User: The target is a Labrys type II toxin-antitoxin mRNA interferase toxin of the RelE/StbE family.

Target sequence: MQVRWTTPALSDIEHIHAWHKPHSEHDAAKLVSRLRERAESLAALPKQGRPGRVAGTRELTVSGTSYLILYRLRGDYVDLLRVLHTRQQWPLKS

Starting nanobody, numbered sequentially: QVQLQESGGGLVQPGGSLRLSCAASGTISGLRIMGWYRQAPGKERELVASIGLFIMSMYAESVEGRFTISRDNVKNTLYLQMNSLKPEDTAMYYCRDLRYDSWGQGTQVTVSS

Predicted structure:
């Protein structure tokens, strides 16, 4: 399958990088690289995530981090919807 | 470049609330990842809250559950609702686009009995 990054998912990655960068630019870069690598692994193993909190979605916890990847399988594509902190409320109110 | 004007600071008793505002001008569509920093006298600036374009927010542990960041993209305005204020929240508060290195004058928050 092919992985597609939605604009919200790309923005989430950028936000995660910006949040961690003041503490350690090196650790922020490593975190983002690991999140991208795990998201791209869904091309080969699209069902490795669990069924998500929202029907029709799946969630992949990225071990060693506090983040998960929210995605959807659609035809030959893996659509990356969001990258969320594991403690974040989802779906968002309103 | 974005010009940022902070407001809403003041003197408040412990346990009180304040809402900070940050008006943005000069760039209509440039506000992507916004945050609030604070700096107490003799201390380094600390990132306390940030919000992305798609309303995801992040908080420092010291303010989580007490502070709420929000944005109004129509008004180009960033907000920080501060509840249950403590003396250790006393600082100059700055808003910023986290991708750029420009700072305003800030707004002072003082929590004292």
């Amino acid at each position: 399958m092919q992985v597609r990054w939605t604009t919200p998912a790309l923005s989430d990655i950028e936000h995660i990088h910006a949040w961690h960068k003041p503490h350690s630019e090196h650790d922020a870069a490593k975190l983002v690289s690991r999140l991208r690598e795990r998201a791209e692994s869904l091309a080969a193993l699209p069902k490795q995530g669990r069924p998500g909190r929202v029907a029709g979605t799946r969630e992949l916890t990225v071990s060693g981090t506090s983040y998960l990847i929210l995605y959807r399988l659609r035809g030959d594509y893996v659509d990356l919807l969001r990258v969320l902190h594991t403690r974040q409320q989802w779906p968002l109110k309103s | 470049q974005v010009q940022l004007q902070e407001s809403g600071g003041g003197l408040v008793q412990p346990g009180g609330s304040l809402r900070l505002s940050c008006a943005a001008s000069g760039t209509i569509s440039g506000l992507r990842i916004m945050g609030w920093y604070r700096q107490a006298p003799g201390k380094e600036r600390e990132l306390v809250a940030s919000i992305g374009l798609f309303i995801m927010s992040m908080y420092a542990e010291s303010v989580e559950g007490r502070f709420t960041i929000s944005r109004d993209n129509v008004k180009n305005t960033l907000y920080l609702q501060m509840n249950s204020l403590k003396p250790e929240d006393t600082a100059m508060y700055y808003c910023r686009d986290l991708r750029y290195d420009s700072w305003g004058q800030g707004t002072q928050v003082t929590v004292s009995s």

All structures and binding outcomes here are computed, and none has been measured.

In the first trial, is the nanobody's M58F variant predicted to be the better binder?

Advisor: No, it is predicted to be far worse. M58 in CDR2 rests against the target's H15, I16 and W19, whereas the variant has no reliable placement. A rigid ring may not fit where flexible methionine does.

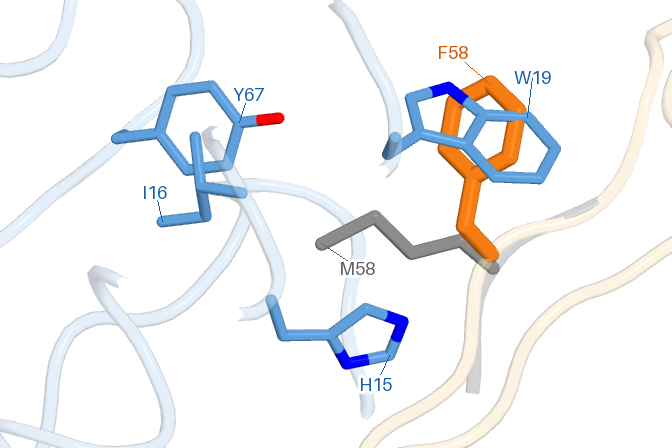
M58F overlaid on the earlier pose by H15, I16, W19 and Y67, with the old side chain gray, the new orange and target residues blue. Only one of the repeated predictions is pictured each time, with dashes for its possible hydrogen bonds; the text goes by what most predictions agree on, which may be fewer bonds.

User: Is the target expected to be bound less tightly after Y59T?

Advisor: No, about equally tightly in the prediction. Either residue at this CDR2 position only grazes the target's W19, so the ring seems to add little.

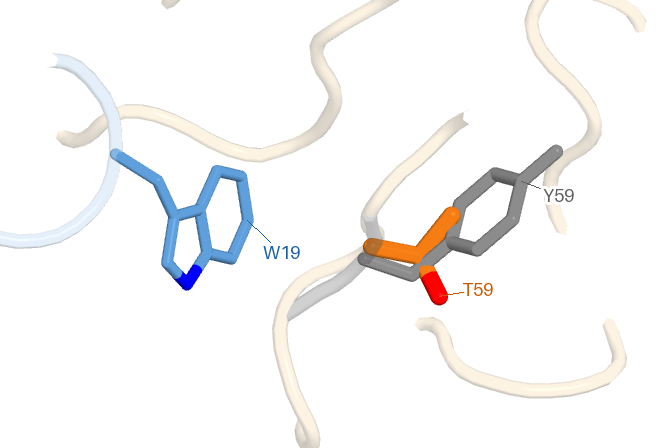
Y59T beside the target's W19.

User: I need a binder at least as good as the parent sequence. Does R99S clear that bar?

Advisor: Yes, it is predicted to match it. CDR3 loses its salt bridge to the target's E14, and the binder's S57 loses a backbone hydrogen bond to the target's Q88, at no evident cost. The parent sequence stays.

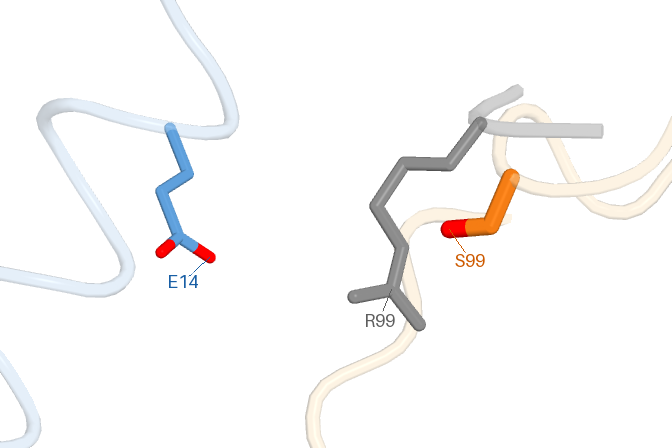
R99S with the target's E14.

User: Is I55E predicted to improve binding?

Advisor: Yes, and it becomes the parent sequence. I55 in CDR2 lies against the target's L92, which glutamate only brushes. Meanwhile the binder's R32 gains a salt bridge to the target's E14, so the benefit may be indirect.

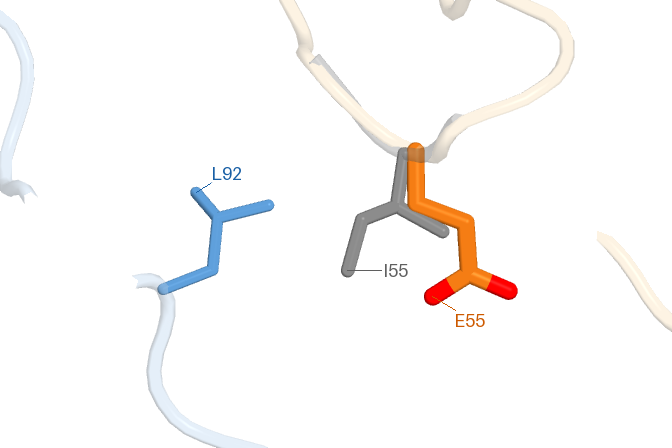
I55E near the target's L92.

User: Will E55G loosen the modelled binding?

Advisor: No, it is predicted to tighten it, and G55 is carried forward. Glycine only skims the target's R82, Q88 and L92, but the binder's M58 now also reaches the target's Y67 and H85. The loop may be settling more closely.

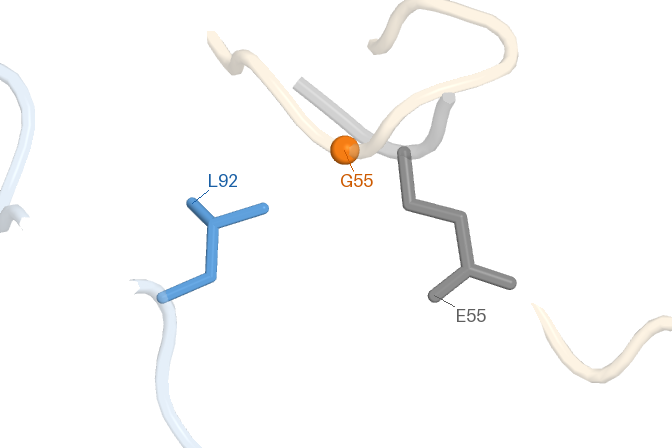
E55G near the target's L92.

User: Does R99S keep up with this new parent sequence?

Advisor: Yes, it is predicted to be level again, and is not adopted. Serine gives up arginine's packing and salt bridge with the target's E14, and the binder's M58 slips off the target's H85. That bridge looks dispensable.

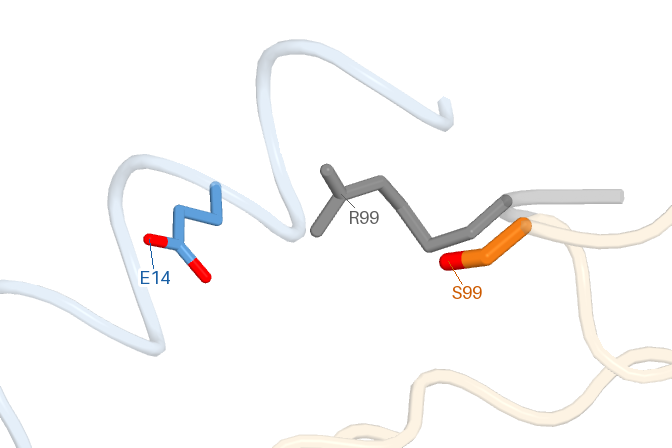
R99S and the target's E14 in the G55 background.

User: Is R99M predicted to be the better binder?

Advisor: No, far worse, with no dependable binding pose predicted. Methionine cannot form a salt bridge with the target's E14, but neither can serine, so the contacts leave this drop unexplained.

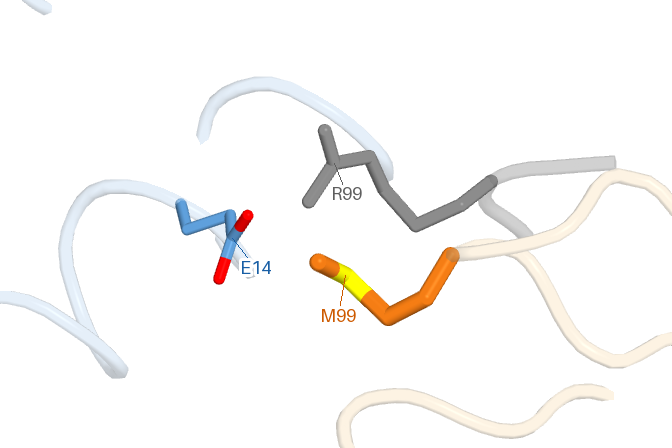
R99M overlaid on the earlier pose, with the target's E14.

User: Is a weaker hold expected after R99D?

Advisor: No, the predicted hold is about the same. Aspartate makes no lasting contact with the target, so even reversing the charge that pairs with the target's E14 is tolerated. R99 stays.

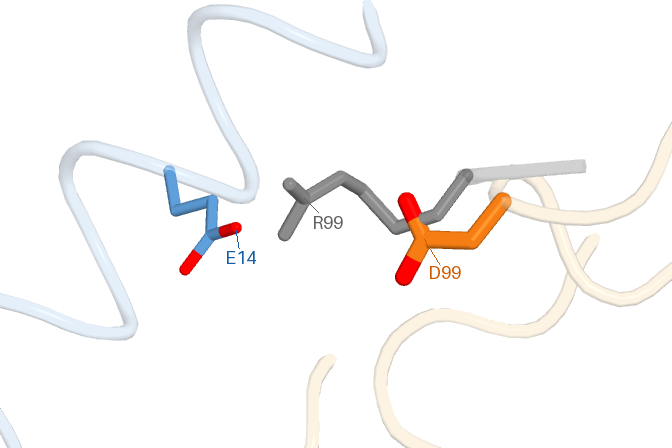
R99D with the target's E14.

User: Does F54V at least equal the parent sequence?

Advisor: No, it is predicted to fall far short. F54 in CDR2 covers the target's T7, P8 and S11 and makes a backbone hydrogen bond to its R82. Valine merely grazes R82, and the binder's M56, S57 and M58 lose contacts too. It is probably too short to anchor the loop.

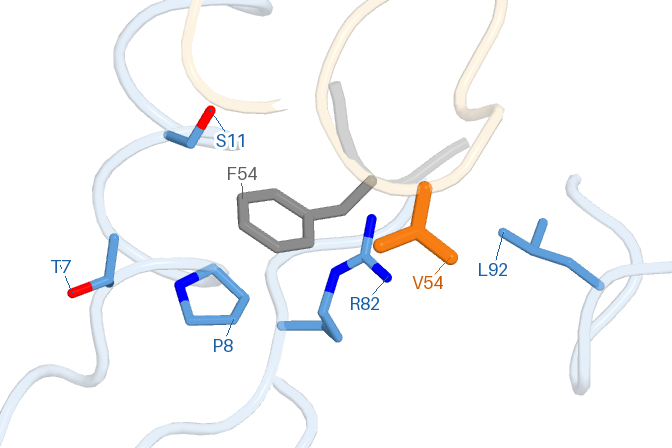
F54V among the target's T7, P8, S11, R82 and L92.

User: Does I33D come out ahead in the predictions?

Advisor: No, far behind. I33 in CDR1 leans on the target's E14 and H15, while aspartate keeps only H15, perhaps repelled by E14. Backbone hydrogen bonds from the binder's G52 and S57 to the target's H15 and Q88 also disappear.

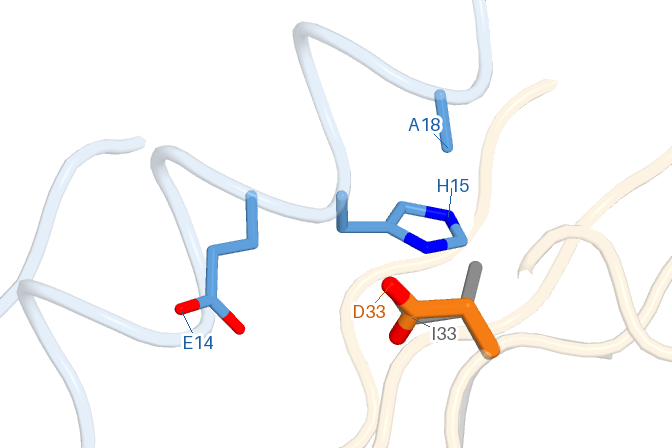
I33D by the target's E14, H15 and A18.

User: Will M58F weaken predicted binding now that G55 is present?

Advisor: Yes, greatly. Methionine nestles among the target's H15, I16, W19, Y67 and H85, but phenylalanine ends up at its R4, W5 and T6. The binder's S50, F54 and M56 also lose contacts, suggesting that the ring displaces the nanobody.

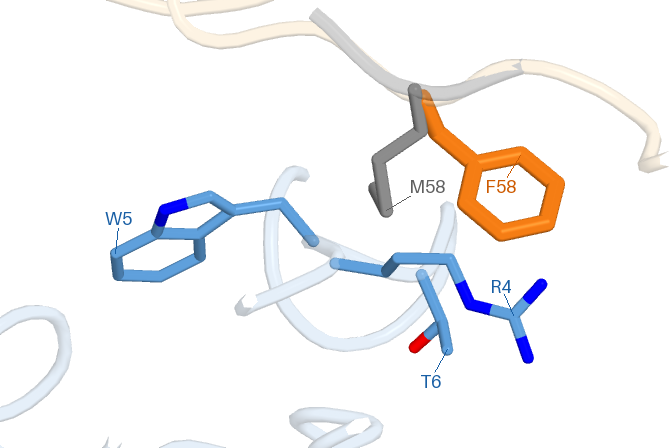
M58F by the target's R4, W5 and T6, with the old binder overlaid on the new pose.

User: Does G55P meet the standard of the parent sequence?

Advisor: No, it is predicted to be worse. Of glycine's light contacts, proline retains only the target's L92. The binder's G52 and S57 lose their backbone hydrogen bonds and its M58 leaves the target's Y67, possibly because proline constrains the loop.

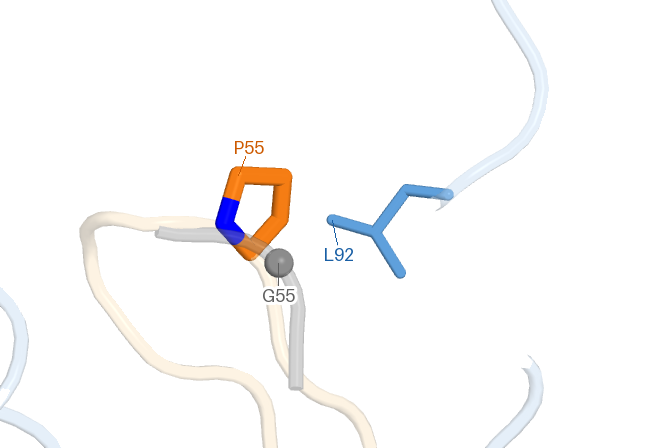
G55P near the target's L92.

User: Is S50A predicted to bind better?

Advisor: No, far worse, and its placement is uncertain. S50 in CDR2 sits against the target's H15 and W19 and hydrogen-bonds to H15. Alanine lacks only the hydroxyl, which suggests that this bond matters.

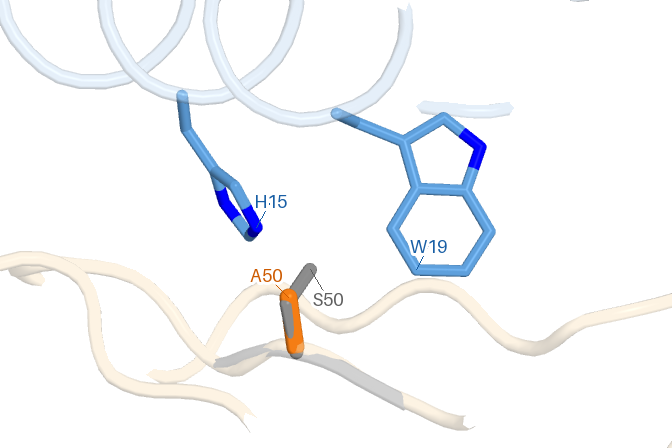
S50A overlaid on the earlier pose, with the target's H15 and W19.

User: Is the target expected to be held less tightly after G52F?

Advisor: Yes, much less tightly, with no trustworthy pose predicted. G52 in CDR2 comes close enough to hydrogen-bond to the target's H15 through its backbone, likely leaving no room for a ring.

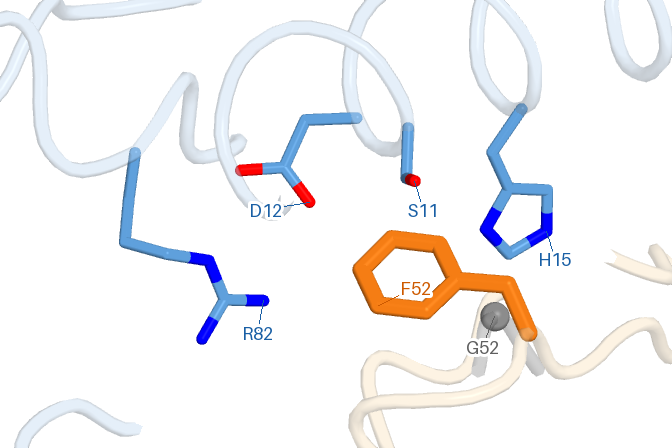
G52F among the target's S11, D12, H15 and R82.

User: Is G55K at least as good as the parent sequence?

Advisor: Yes, it is predicted to be comparable, though G55 stays. Lysine brushes the target's R82, Q88 and L92 just as glycine does, so a long side chain can be accommodated here.

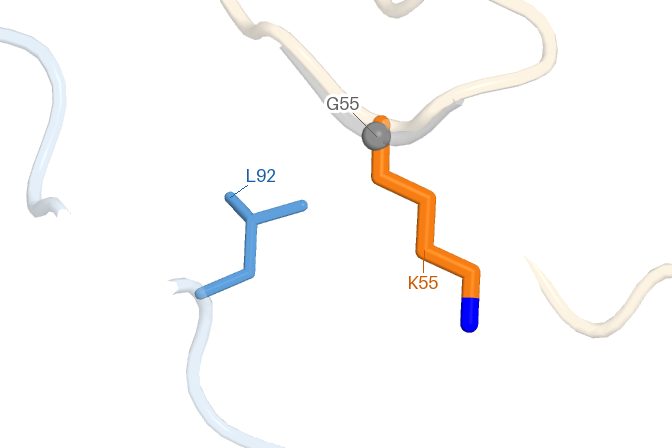
G55K near the target's L92.

User: Do the predictions favor G55S?

Advisor: No, it is predicted to be worse. Serine skims only the target's L92, and the binder's M56, S57 and M58 lose their respective contacts with the target's I16, Q88 and Y67. Since lysine is tolerated, size cannot explain this.

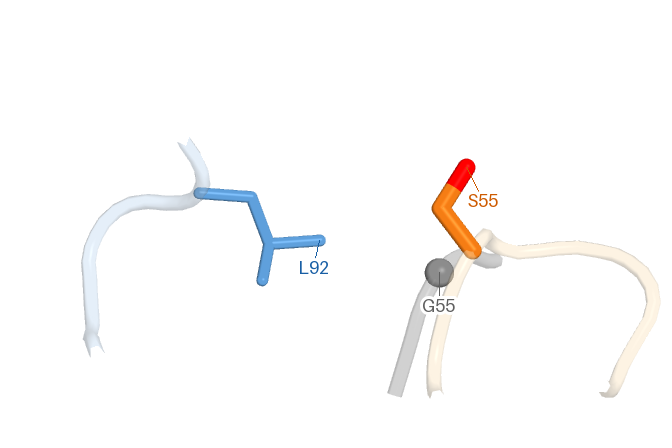
G55S near the target's L92.

User: Will S50L reduce the predicted affinity?

Advisor: Yes, sharply. Leucine touches the target's H15, A18 and W19 but cannot make serine's hydrogen bond, and the binder's M56, S57 and M58 all lose contacts. As with alanine, the missing hydroxyl is a plausible cause.

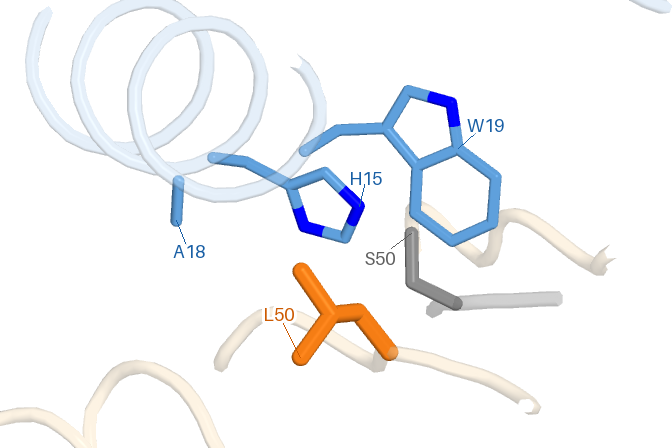
S50L by the target's H15, A18 and W19.

User: Does S29I clear the bar set by the parent sequence?

Advisor: Yes, it is predicted to surpass it and becomes the new parent sequence. Neither residue at this CDR1 position touches the target consistently, so the contacts do not explain the gain.

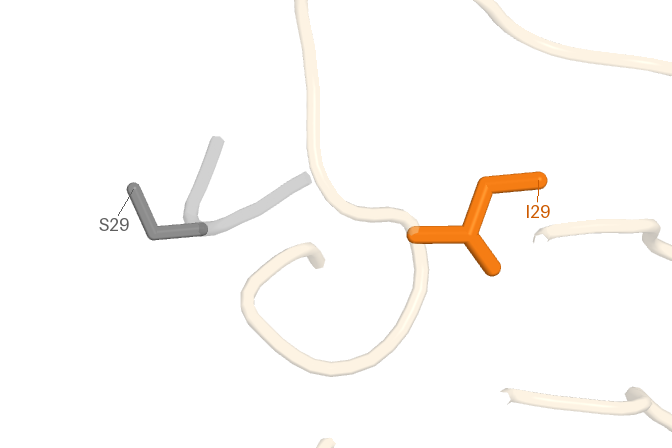
S29I with the old binder overlaid on the new pose and no target residue close enough to draw.

User: Is M56E predicted to be the better binder?

Advisor: No, far worse, with no convincing pose predicted. M56 in CDR2 fits among the target's D12, H15, I16, L84 and Q88. Glutamate would probably bury a charge against nonpolar side chains and beside the like-charged D12.

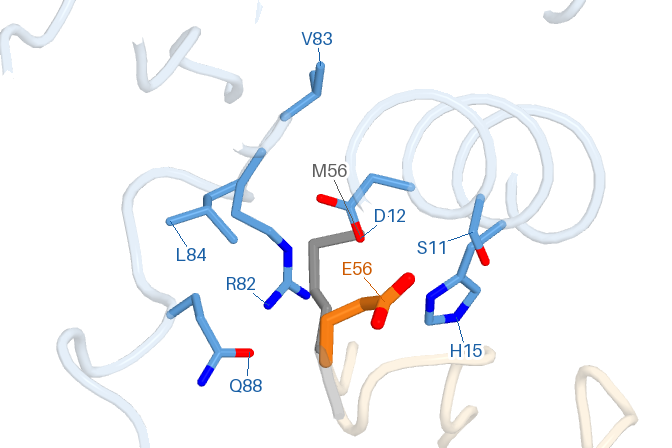
M56E overlaid on the earlier pose, amid the target's S11, D12, H15, R82, V83, L84 and Q88.

User: Which design is best overall, and what does this target want?

Advisor: The best carries S29I and I55G. It is predicted to bind far better than the start, with a confidently modelled interface.

Final sequence: QVQLQESGGGLVQPGGSLRLSCAASGTIIGLRIMGWYRQAPGKERELVASIGLFGMSMYAESVEGRFTISRDNVKNTLYLQMNSLKPEDTAMYYCRDLRYDSWGQGTQVTVSS

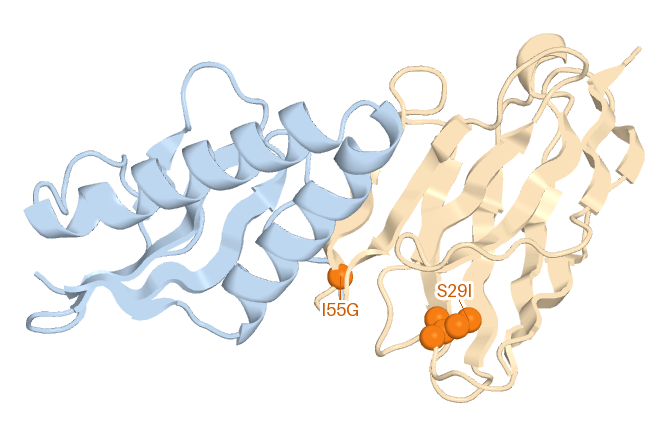
The final complex, with the target pale blue, the binder pale orange and side chains that differ from the start as orange spheres.

The predictions favor a close fit of CDR2 against the target's helix around H15 and the neighboring strand residues. On the binder, that means flexible, nonpolar methionines at 56 and 58, an aromatic ring at 54 over the target's T7, P8 and S11, and serine at 50 and glycine at 52 to hydrogen-bond to the target's H15. Nonpolar I33 supports this from CDR1.

The binder's L47 and L98 also touch the target's W19 and A18, and its E64 forms a salt bridge with the target's R87, though no trial tests these. Glycine or lysine does best at binder position 55, and isoleucine is favored over serine at 29. Position 59 accepts threonine, and 99 accepts serine or aspartate.

The predictions argue against acidic residues at binder positions 33 and 56, phenylalanine at 52 or 58, valine at 54, losing the hydroxyl at 50, proline or serine at 55, and methionine at 99.